Substitutions in a minibinder against arsenate reductase

Target, arsenate reductase from Microbacteriaceae: MKPLPLVDAACAPVATHAIGQEAASAVAAILKALADPLRLRMLSAIAADPRGECCVCDLSALADLSQPTVSHHLKVLKDVDVLVSERRGTWVWYRITPERRSAVTALLALLVDDLIQEQS

Starting binder: MSRRIEERIARFVIKLLEKLAEMGLNADKTIKETIDKFWKALEEAAKEVKEEFEEEEERRRRR

Predicted complex (target, then binder):
């Protein structure tokens, strides 16, 4: 049980350095988008793809989920600027937002490499 | 079960919070600036924790 709970500070003076409500909501939205096993798996698949991108059909086969369900999850990641999309004919393709690629890759490398090493 | 994954996540969370505290002392910054700082803190925390574990693993191997 750790340090973020300063929000329940009814017994303390109002903190003048607390994160504002709007900023807290924005950061929380990013964390919520990333804190989902399916979305992490889809993100890992996109990052590992030799083309650096995937369409909804590729990810539907990977996750064994319907295309509307996969599309919903990809939109959640797009809404927080983790993914960008491009329409190519009838299909929408997703890739990691260039400005976020280094951070997303670093997070995935921390999580995925450890899991692989533990399995040996 | 190994505690290595839980330890990595715990160190990452602690380091991320430390970096956010260093960056977020001025809550009057724009939402865009806050989001950019969050992503930077996330990247740094993930890289530093991964490097710490790799160095620890290397030291165990070399002995």
């Amino acid at each position: 049980m750790k340090p973020l709970p300063l929000v329940d500070a009814a017994c303390a003076p109002v903190a003048t350095h607390a994160i504002g409500q709007e900023a807290a909501s924005a950061v929380a939205a990013i964390l919520k988008a990333l804190a989902d096993p399916l979305r992490l798996r889809m993100l890992s698949a996109i990052a590992a793809d030799p083309r650096g991108e995937c369409c909804v059909c590729d990810l539907s086969a990977l996750a064994d989920l319907s295309q509307p369900t996969v599309s919903h999850h990809l939109k959640v990641l797009k809404d927080v600027d983790v993914l960008v999309s491009e329409r190519r004919g009838t299909w929408v393709w997703y890739r990691i937002t260039p400005e976020r690629r280094s951070a997303v890759t670093a997070l995935l490398a921390l999580l995925v490499d450890d899991l692989i090493q533990e399995q040996s | 079960m190994s505690r290595r994954i839980e330890e990595r996540i715990a160190r990452f969370v602690i380091k991320l919070l430390e970096k956010l505290a260093e960056m977020g002392l001025n809550a009057d910054k724009t939402i865009k600036e806050t989001i950019d700082k969050f992503w930077k803190a996330l990247e740094e925390a993930a890289k530093e924790v991964k490097e710490e574990f790799e160095e620890e693993e290397e030291r165990r191997r070399r002995r």

The structures and binding effects described here, however plausible, are computed predictions rather than measurements.

1. The first design makes Arg8Lys, Thr34Val and Ile35Arg in the binder. Arg8 hydrogen-bonds to the backbone of the target's Leu110 and pairs with Asp114, while Thr34 and Ile35 rest on its Ala23 and Ala26. Together the substitutions make for a better predicted binder, which becomes the parent. Lys8 keeps the hydrogen bond but pairs with Asp113, and Arg35 moves to Ile30, near the like-charged target Arg100. Val34 may suit the nonpolar Ala23 better, though no substitution can be credited alone.

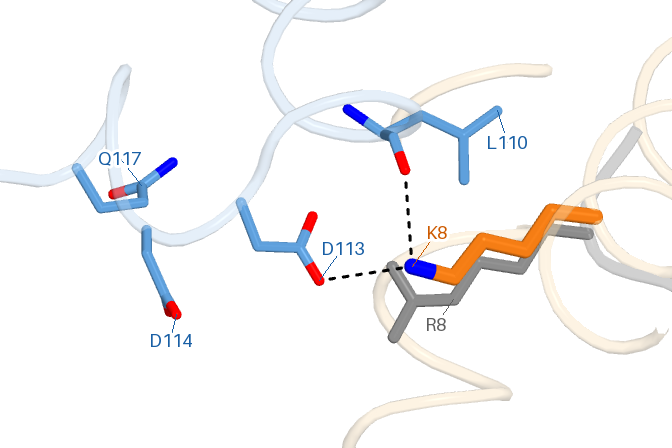
Arg8Lys beside target Leu110, Asp113 and Asp114, with the old side chain gray, the new one orange and target residues blue. Dashes in these pictures mark polar contacts in a single prediction; a bond that most other predictions lack is treated as absent in the text.

2. Next come Ile31Val, Phe38Tyr and Glu43Gln. On the target, Ile31 touches Glu22 and Ala26, Phe38 covers Val27, Ile30 and Leu31, and Glu43 hydrogen-bonds to Ser102. The design appears to underperform the parent badly in the model. Val31 only grazes the target, Tyr38 loses Leu31, and Gln43 drops the hydrogen bond. A hydroxyl may be unwelcome on so greasy a patch.

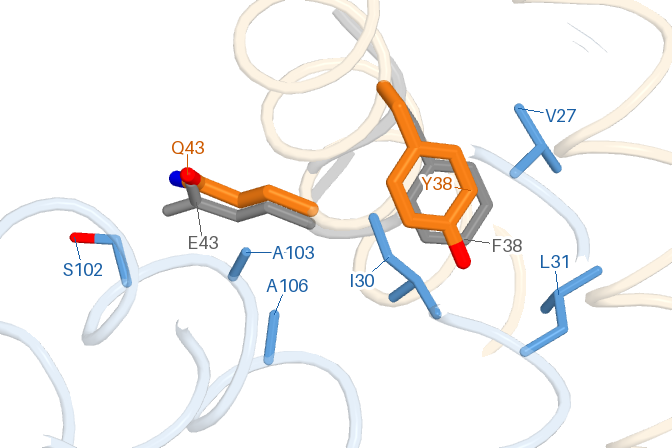
Phe38Tyr and Glu43Gln with target Val27, Ile30, Leu31 and Ser102.

3. Lys8Arg, Leu42Met and Ala46Glu alter residues lying against the target's Leu110, Ala103 and Ala106, respectively. Predicted binding is greatly reduced, and the model cannot place the binder reliably. Arg8 was tolerated in the starting binder, so suspicion falls on the other two, particularly a carboxylate facing the methyl group of Ala106.

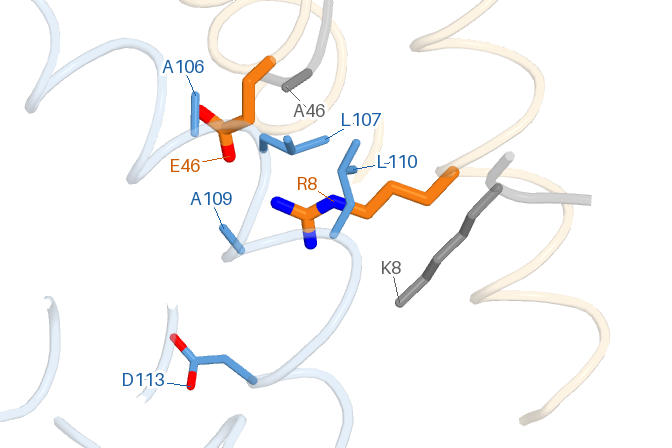
Ala46Glu and Lys8Arg with target Ala106, Leu110 and Asp113.

4. Phe38Leu and Ala46Gly shrink the side chains on the target's Val27–Ile30–Leu31 patch and Ala106. In silico, this looks like a large downgrade. Leu38 falls short of Leu31, Gly46 scarcely reaches Ala106, and binder Leu42 and Lys47 lose their contacts too. Glycine probably costs helix stability as well as packing.

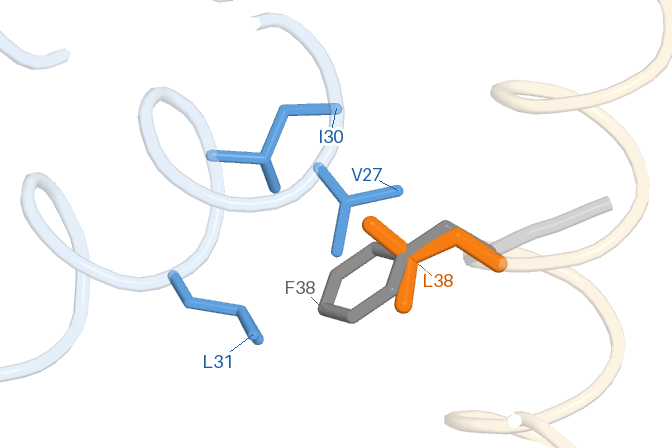
Phe38Leu against target Val27, Ile30 and Leu31.

5. Lys8Tyr, Asp36Tyr and Glu43Phe replace residues that make polar links to the target: Lys8 to Asp113 and the Leu110 backbone, Asp36 to Arg100, and Glu43 to Ser102. The result is a far worse predicted binder. All those links vanish. Tyr8 still lies on Leu110 and Phe43 extends to Ala106, but aromatic packing seems a poor trade for them.

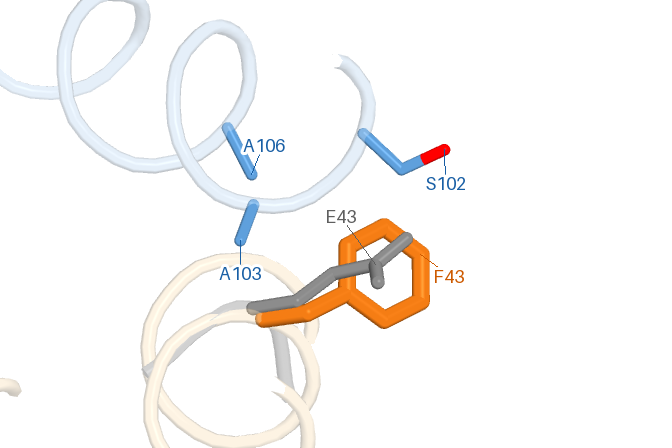
Glu43Phe with target Ser102, Ala103 and Ala106.

6. Leu25His, at a binder loop residue touching the target's Ile19, accompanies Phe38Leu on the hydrophobic patch. The design is predicted to underperform the parent. His25 turns to target His17, and Leu38 again misses Leu31. The loss is milder than in design 4, hinting that Gly46 did harm there.

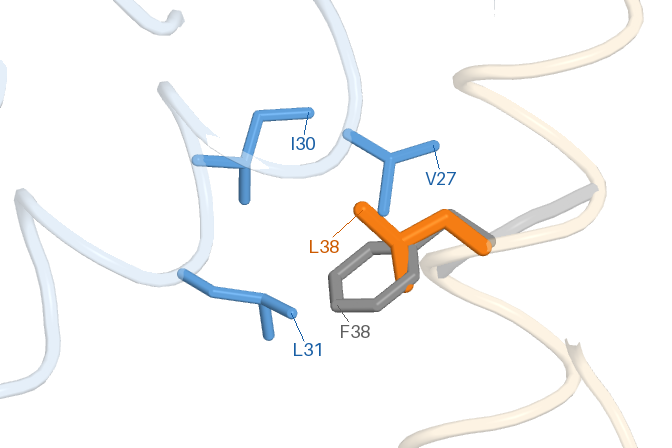
Phe38Leu with target Val27, Ile30 and Leu31.

7. Leu25Phe, Glu43Lys and Ala46Leu change residues contacting the target's Ile19, Ser102 and Ala106, respectively. Binding is expected to be much reduced. Yet Phe25 adds Ala23, Lys43 still bonds to Ser102, and Leu46 spreads onto Leu107 and Leu110. Binder Lys8 loses its backbone hydrogen bond and Lys47 leaves Ala106, so bulk at 46 may wedge the helices apart.

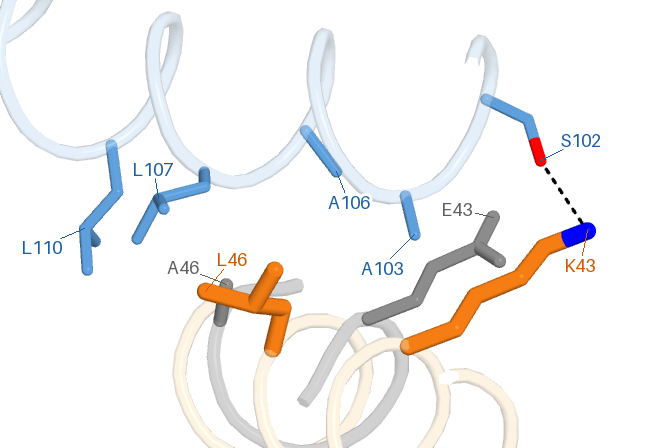
Ala46Leu and Glu43Lys with target Ser102, Ala106, Leu107 and Leu110.

8. This design carries Trp39Ile and Val49Ile. Trp39 sits among the target's Ile30, Leu34, Val82, Arg100, Ala103 and Val104, and Val49 touches its Leu110. Computationally it looks like a severe downgrade, with no dependable docked arrangement. A short, branched isoleucine probably cannot fill the space the indole occupied.

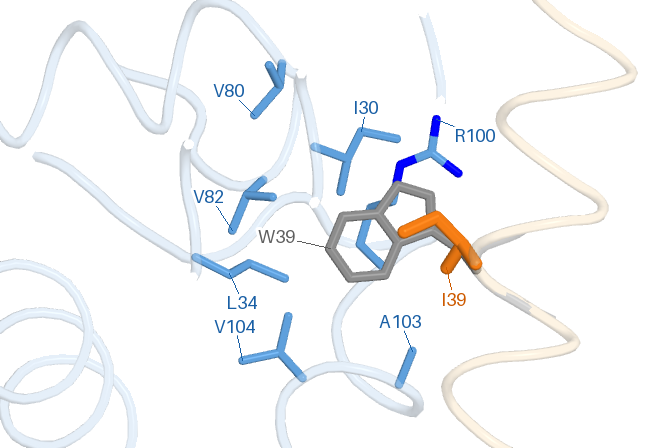
Trp39Ile among target Ile30, Leu34, Val82, Arg100 and Ala103.

9. Trp39Ile, in that same pocket, is now paired with Glu43Phe, at the hydrogen bond to target Ser102. The pair makes for a far worse predicted binder, again without a reliable placement. Ile39 is common to both designs and is the likelier cause, although Phe43 also featured in design 5.

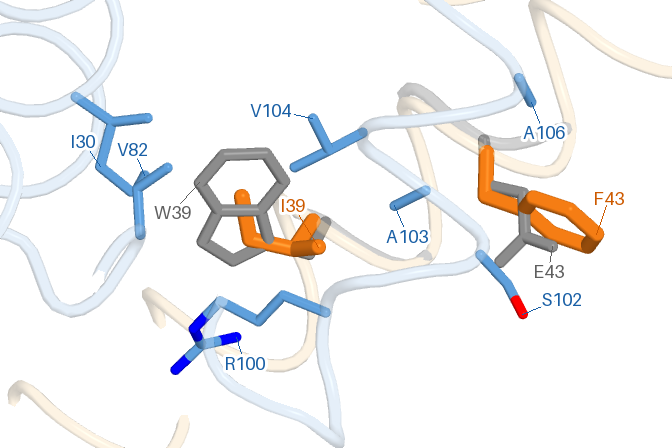
Trp39Ile and Glu43Phe with target Ile30, Val82, Arg100 and Ser102.

10. Lys8Trp and Ile9Met lie in the binder's first helix, where Lys8 engages the target's Leu110 and Asp113 and Ile9 just brushes its Leu111. The modelled binder falls behind the parent. Met9 settles on Leu111, but Trp8 finds no stable partner. The lysine's lost polar bonds presumably outweigh the added packing.

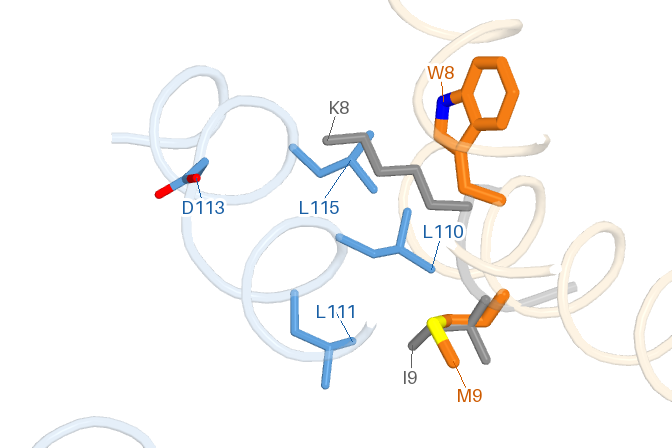
Lys8Trp and Ile9Met with target Leu110, Leu111 and Asp113.

11. Here the substitutions are Ile5Gln, Phe12Leu and Trp39Phe. Ile5 has no lasting contact in the parent, Phe12 lies on the target's Leu107 and Leu110, and Trp39 fills the pocket by its Val82. Predicted binding is enhanced, and this becomes the parent. Gln5 hydrogen-bonds to the target's Leu111 backbone and touches Leu115, Leu12 keeps Leu110, and Phe39 retains Ile30, Val82, Arg100 and Ala103. Binder Arg35 leaves target Arg100 to bond with the Asp79 backbone. The smaller ring may permit that shift, though its contribution is not isolated.

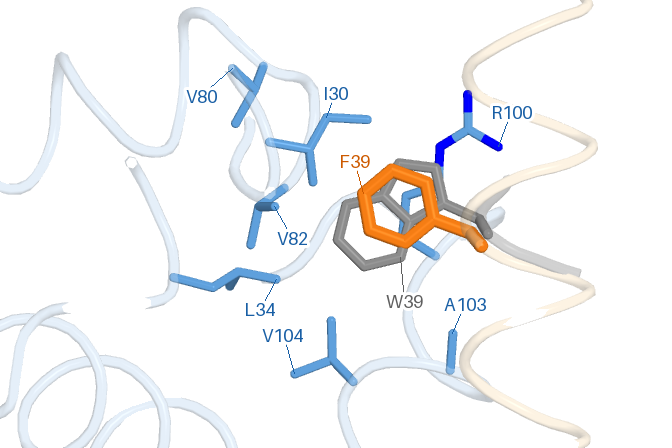
Trp39Phe among target Ile30, Val82, Arg100 and Ala103.

12. Val13Met and Leu17Phe change first-helix residues that have no consistent contact with the target. In silico this looks like an upgrade, and both are carried forward in the new parent. Phe17 reaches target Leu31, extending the hydrophobic cover that binder Phe38 provides. That is the likelier source of the gain, since Met13 remains off the interface.

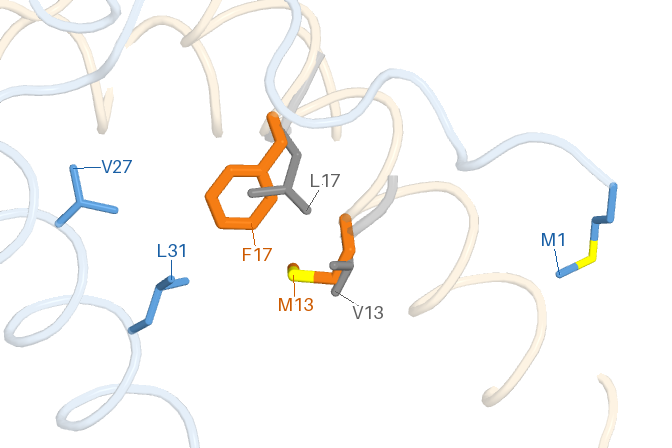
Leu17Phe and Val13Met with target Val27 and Leu31.

13. Glu43Asp and Lys47Arg conserve charge. In this parent, Glu43 rests on the target's Ser102 and Ala103, and Lys47 on its Ala106. They make for an essentially unchanged predicted binder, so the parent stays. Both new side chains hydrogen-bond to Ser102, but such bonds may merely replace ones to water.

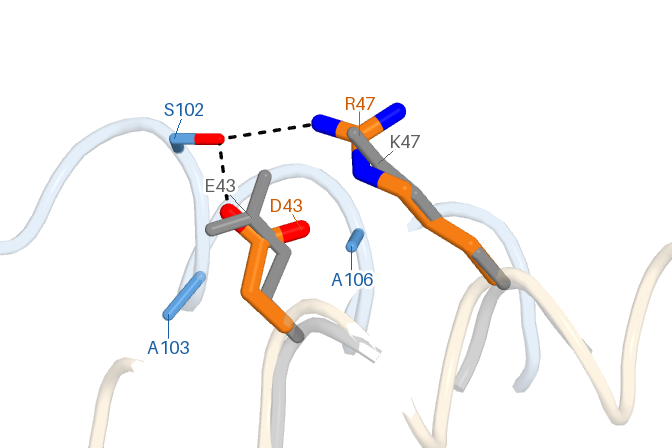
Glu43Asp and Lys47Arg with target Ser102, Ala103 and Ala106.

14. Leu12Trp and Lys50Leu both affect residues on the target's Leu110; Lys50 also touches Ala109 and forms a salt bridge with Asp113. The design is predicted to trail the parent by far. Trp12 adds Leu107, but Leu50 cannot pair with Asp113. Binder Lys8 loses its bonds to Leu110 and Asp114, and Phe17 leaves Leu31, suggesting that the indole displaces the first helix.

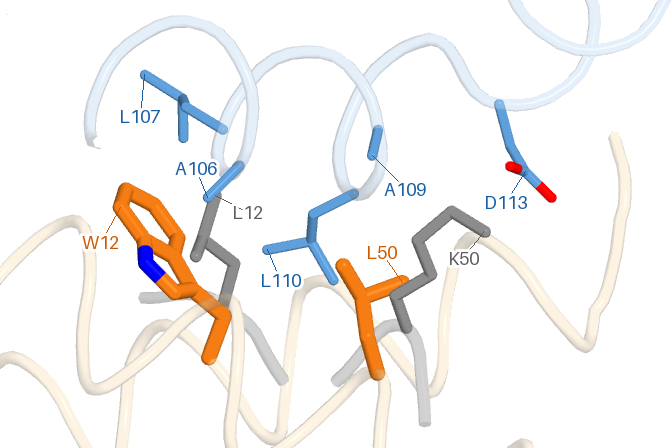
Lys50Leu and Leu12Trp with target Leu107, Ala109, Leu110 and Asp113.

15. Asp28Ser changes a loop residue that does not engage the target, and Glu43Asp shortens the side chain over its Ser102 and Ala103. Predicted binding is roughly maintained, and the parent is kept. Asp43 again bonds to Ser102, and binder Asn26 picks up the target's Ile19 and Ala18 backbone. These peripheral contacts seem to add little.

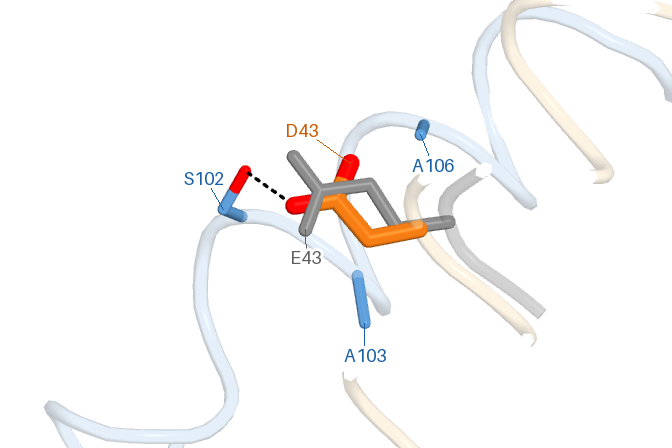
Glu43Asp with target Ser102, Ala103 and Ala106.

16. Ile31Phe, Arg35Tyr and Phe38His run along the second helix. Ile31 skims the target's Ala26, Arg35 holds its Asp79–Asp81 stretch, and Phe38 covers its hydrophobic patch. In the model this is a steep downgrade, with no trustworthy binding mode. Losing a positive charge near acidic residues and putting a polar ring on the patch could each be responsible.

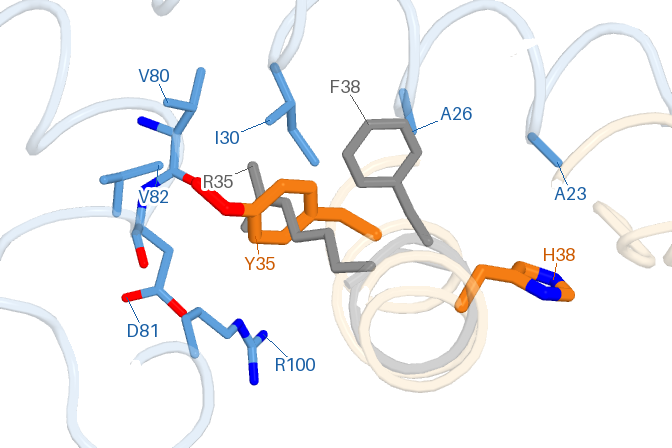
Arg35Tyr and Phe38His with target Ile30, Val80, Asp81 and Arg100.

17. Leu20Ile and Ile31Val alter residues that only graze the target's Val27 and Ala26, while Phe38Tyr changes the ring on Val27, Ile30 and Leu31. They make for a far worse predicted binder. Ile20 and Val31 stay marginal, Tyr38 loses Val27, and binder Arg35 returns toward target Arg100. The hydroxyl is again suspect, but Val31 accompanies it both times.

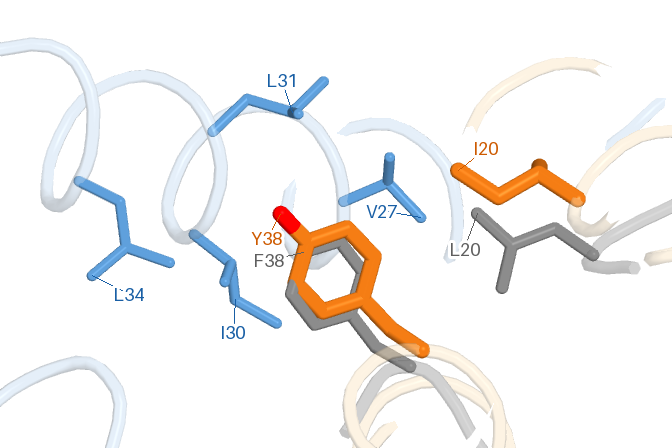
Phe38Tyr and Leu20Ile with target Val27, Ile30 and Leu31.

18. Leu16Glu and Phe38Met both lie by the target's Leu31, which Leu16 touches faintly and Phe38 firmly. The design appears to underperform the parent heavily in the prediction. Met38 keeps the ring's partners, Glu16 makes no steady contact, and binder Leu42 leaves target Leu107. The contacts explain little; a charge beside the patch or the loss of a rigid ring may matter.

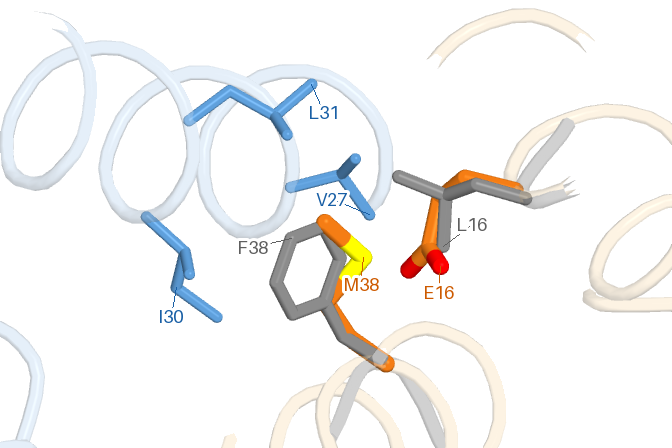
Phe38Met and Leu16Glu with target Val27, Ile30 and Leu31.

19. Leu12Phe, Ala46Glu and Lys50Asn change residues facing the target's Leu110, Ala106 and Asp113, respectively. Binding is expected to be sharply reduced. Phe12 regains Leu107, but Glu46 brings charge against Ala106, Asn50 loses hold of the target, and binder Lys8 gives up its polar bonds. The lost salt bridges and a poorly accommodated glutamate are plausible causes.

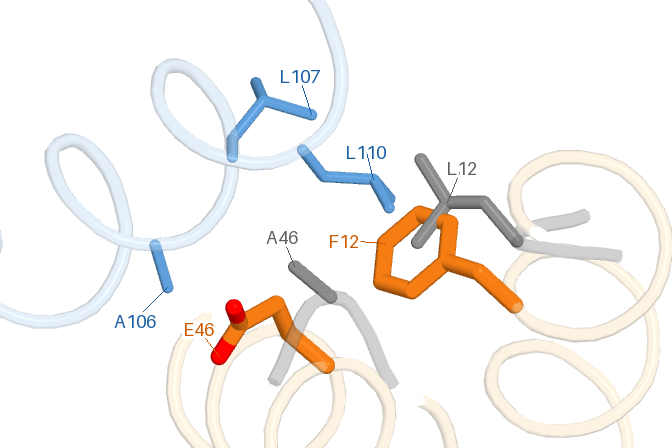
Ala46Glu and Leu12Phe with target Ala106, Leu107 and Leu110.

Design 12 is the best overall. It combines the substitutions of designs 1, 11 and 12, has a confidently modelled interface, and is predicted to bind far better than the starting binder.

Final binder: MSRRQEEKIARLMIKLFEKLAEMGLNADKTIKEVRDKFFKALEEAAKEVKEEFEEEEERRRRR

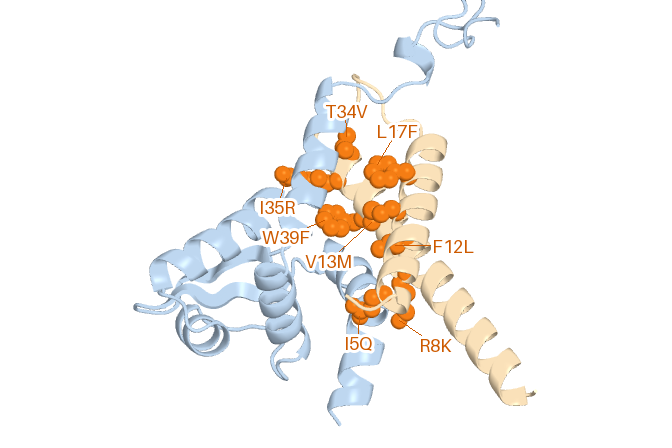
The final complex, with the target pale blue, the binder pale orange and side chains that differ from the start as orange spheres.

The predictions favor an aromatic core on the binder's second helix, with the caveat that substitutions were always tested in groups. Position 38 prefers phenylalanine over the target's Val27, Ile30 and Leu31; every design with tyrosine, leucine, histidine or methionine there fares worse. Position 39 suits phenylalanine or tryptophan, but not isoleucine, in the pocket by target Val82 and Ala103. From the first helix, Phe17 appears to add useful packing on target Leu31.

Along the target helix running from Ala103 to Leu110, fit seems to count for more than bulk. The best design has Leu12, Leu42 and Val49 there, and alanine at 46, where glycine, leucine and glutamate all accompany large predicted losses.

Around this core, the predictions favor complementary charges: Lys8 and Lys50 by the target's Asp113 and Asp114, Asp36 by its Arg100, and Arg35 toward its Asp79 backbone. Position 43 accepts either glutamate or aspartate beside target Ser102. Avoid trading these charged residues for hydrophobic ones or bringing polar groups onto the nonpolar patches, and do not assume that an added contact improves predicted binding.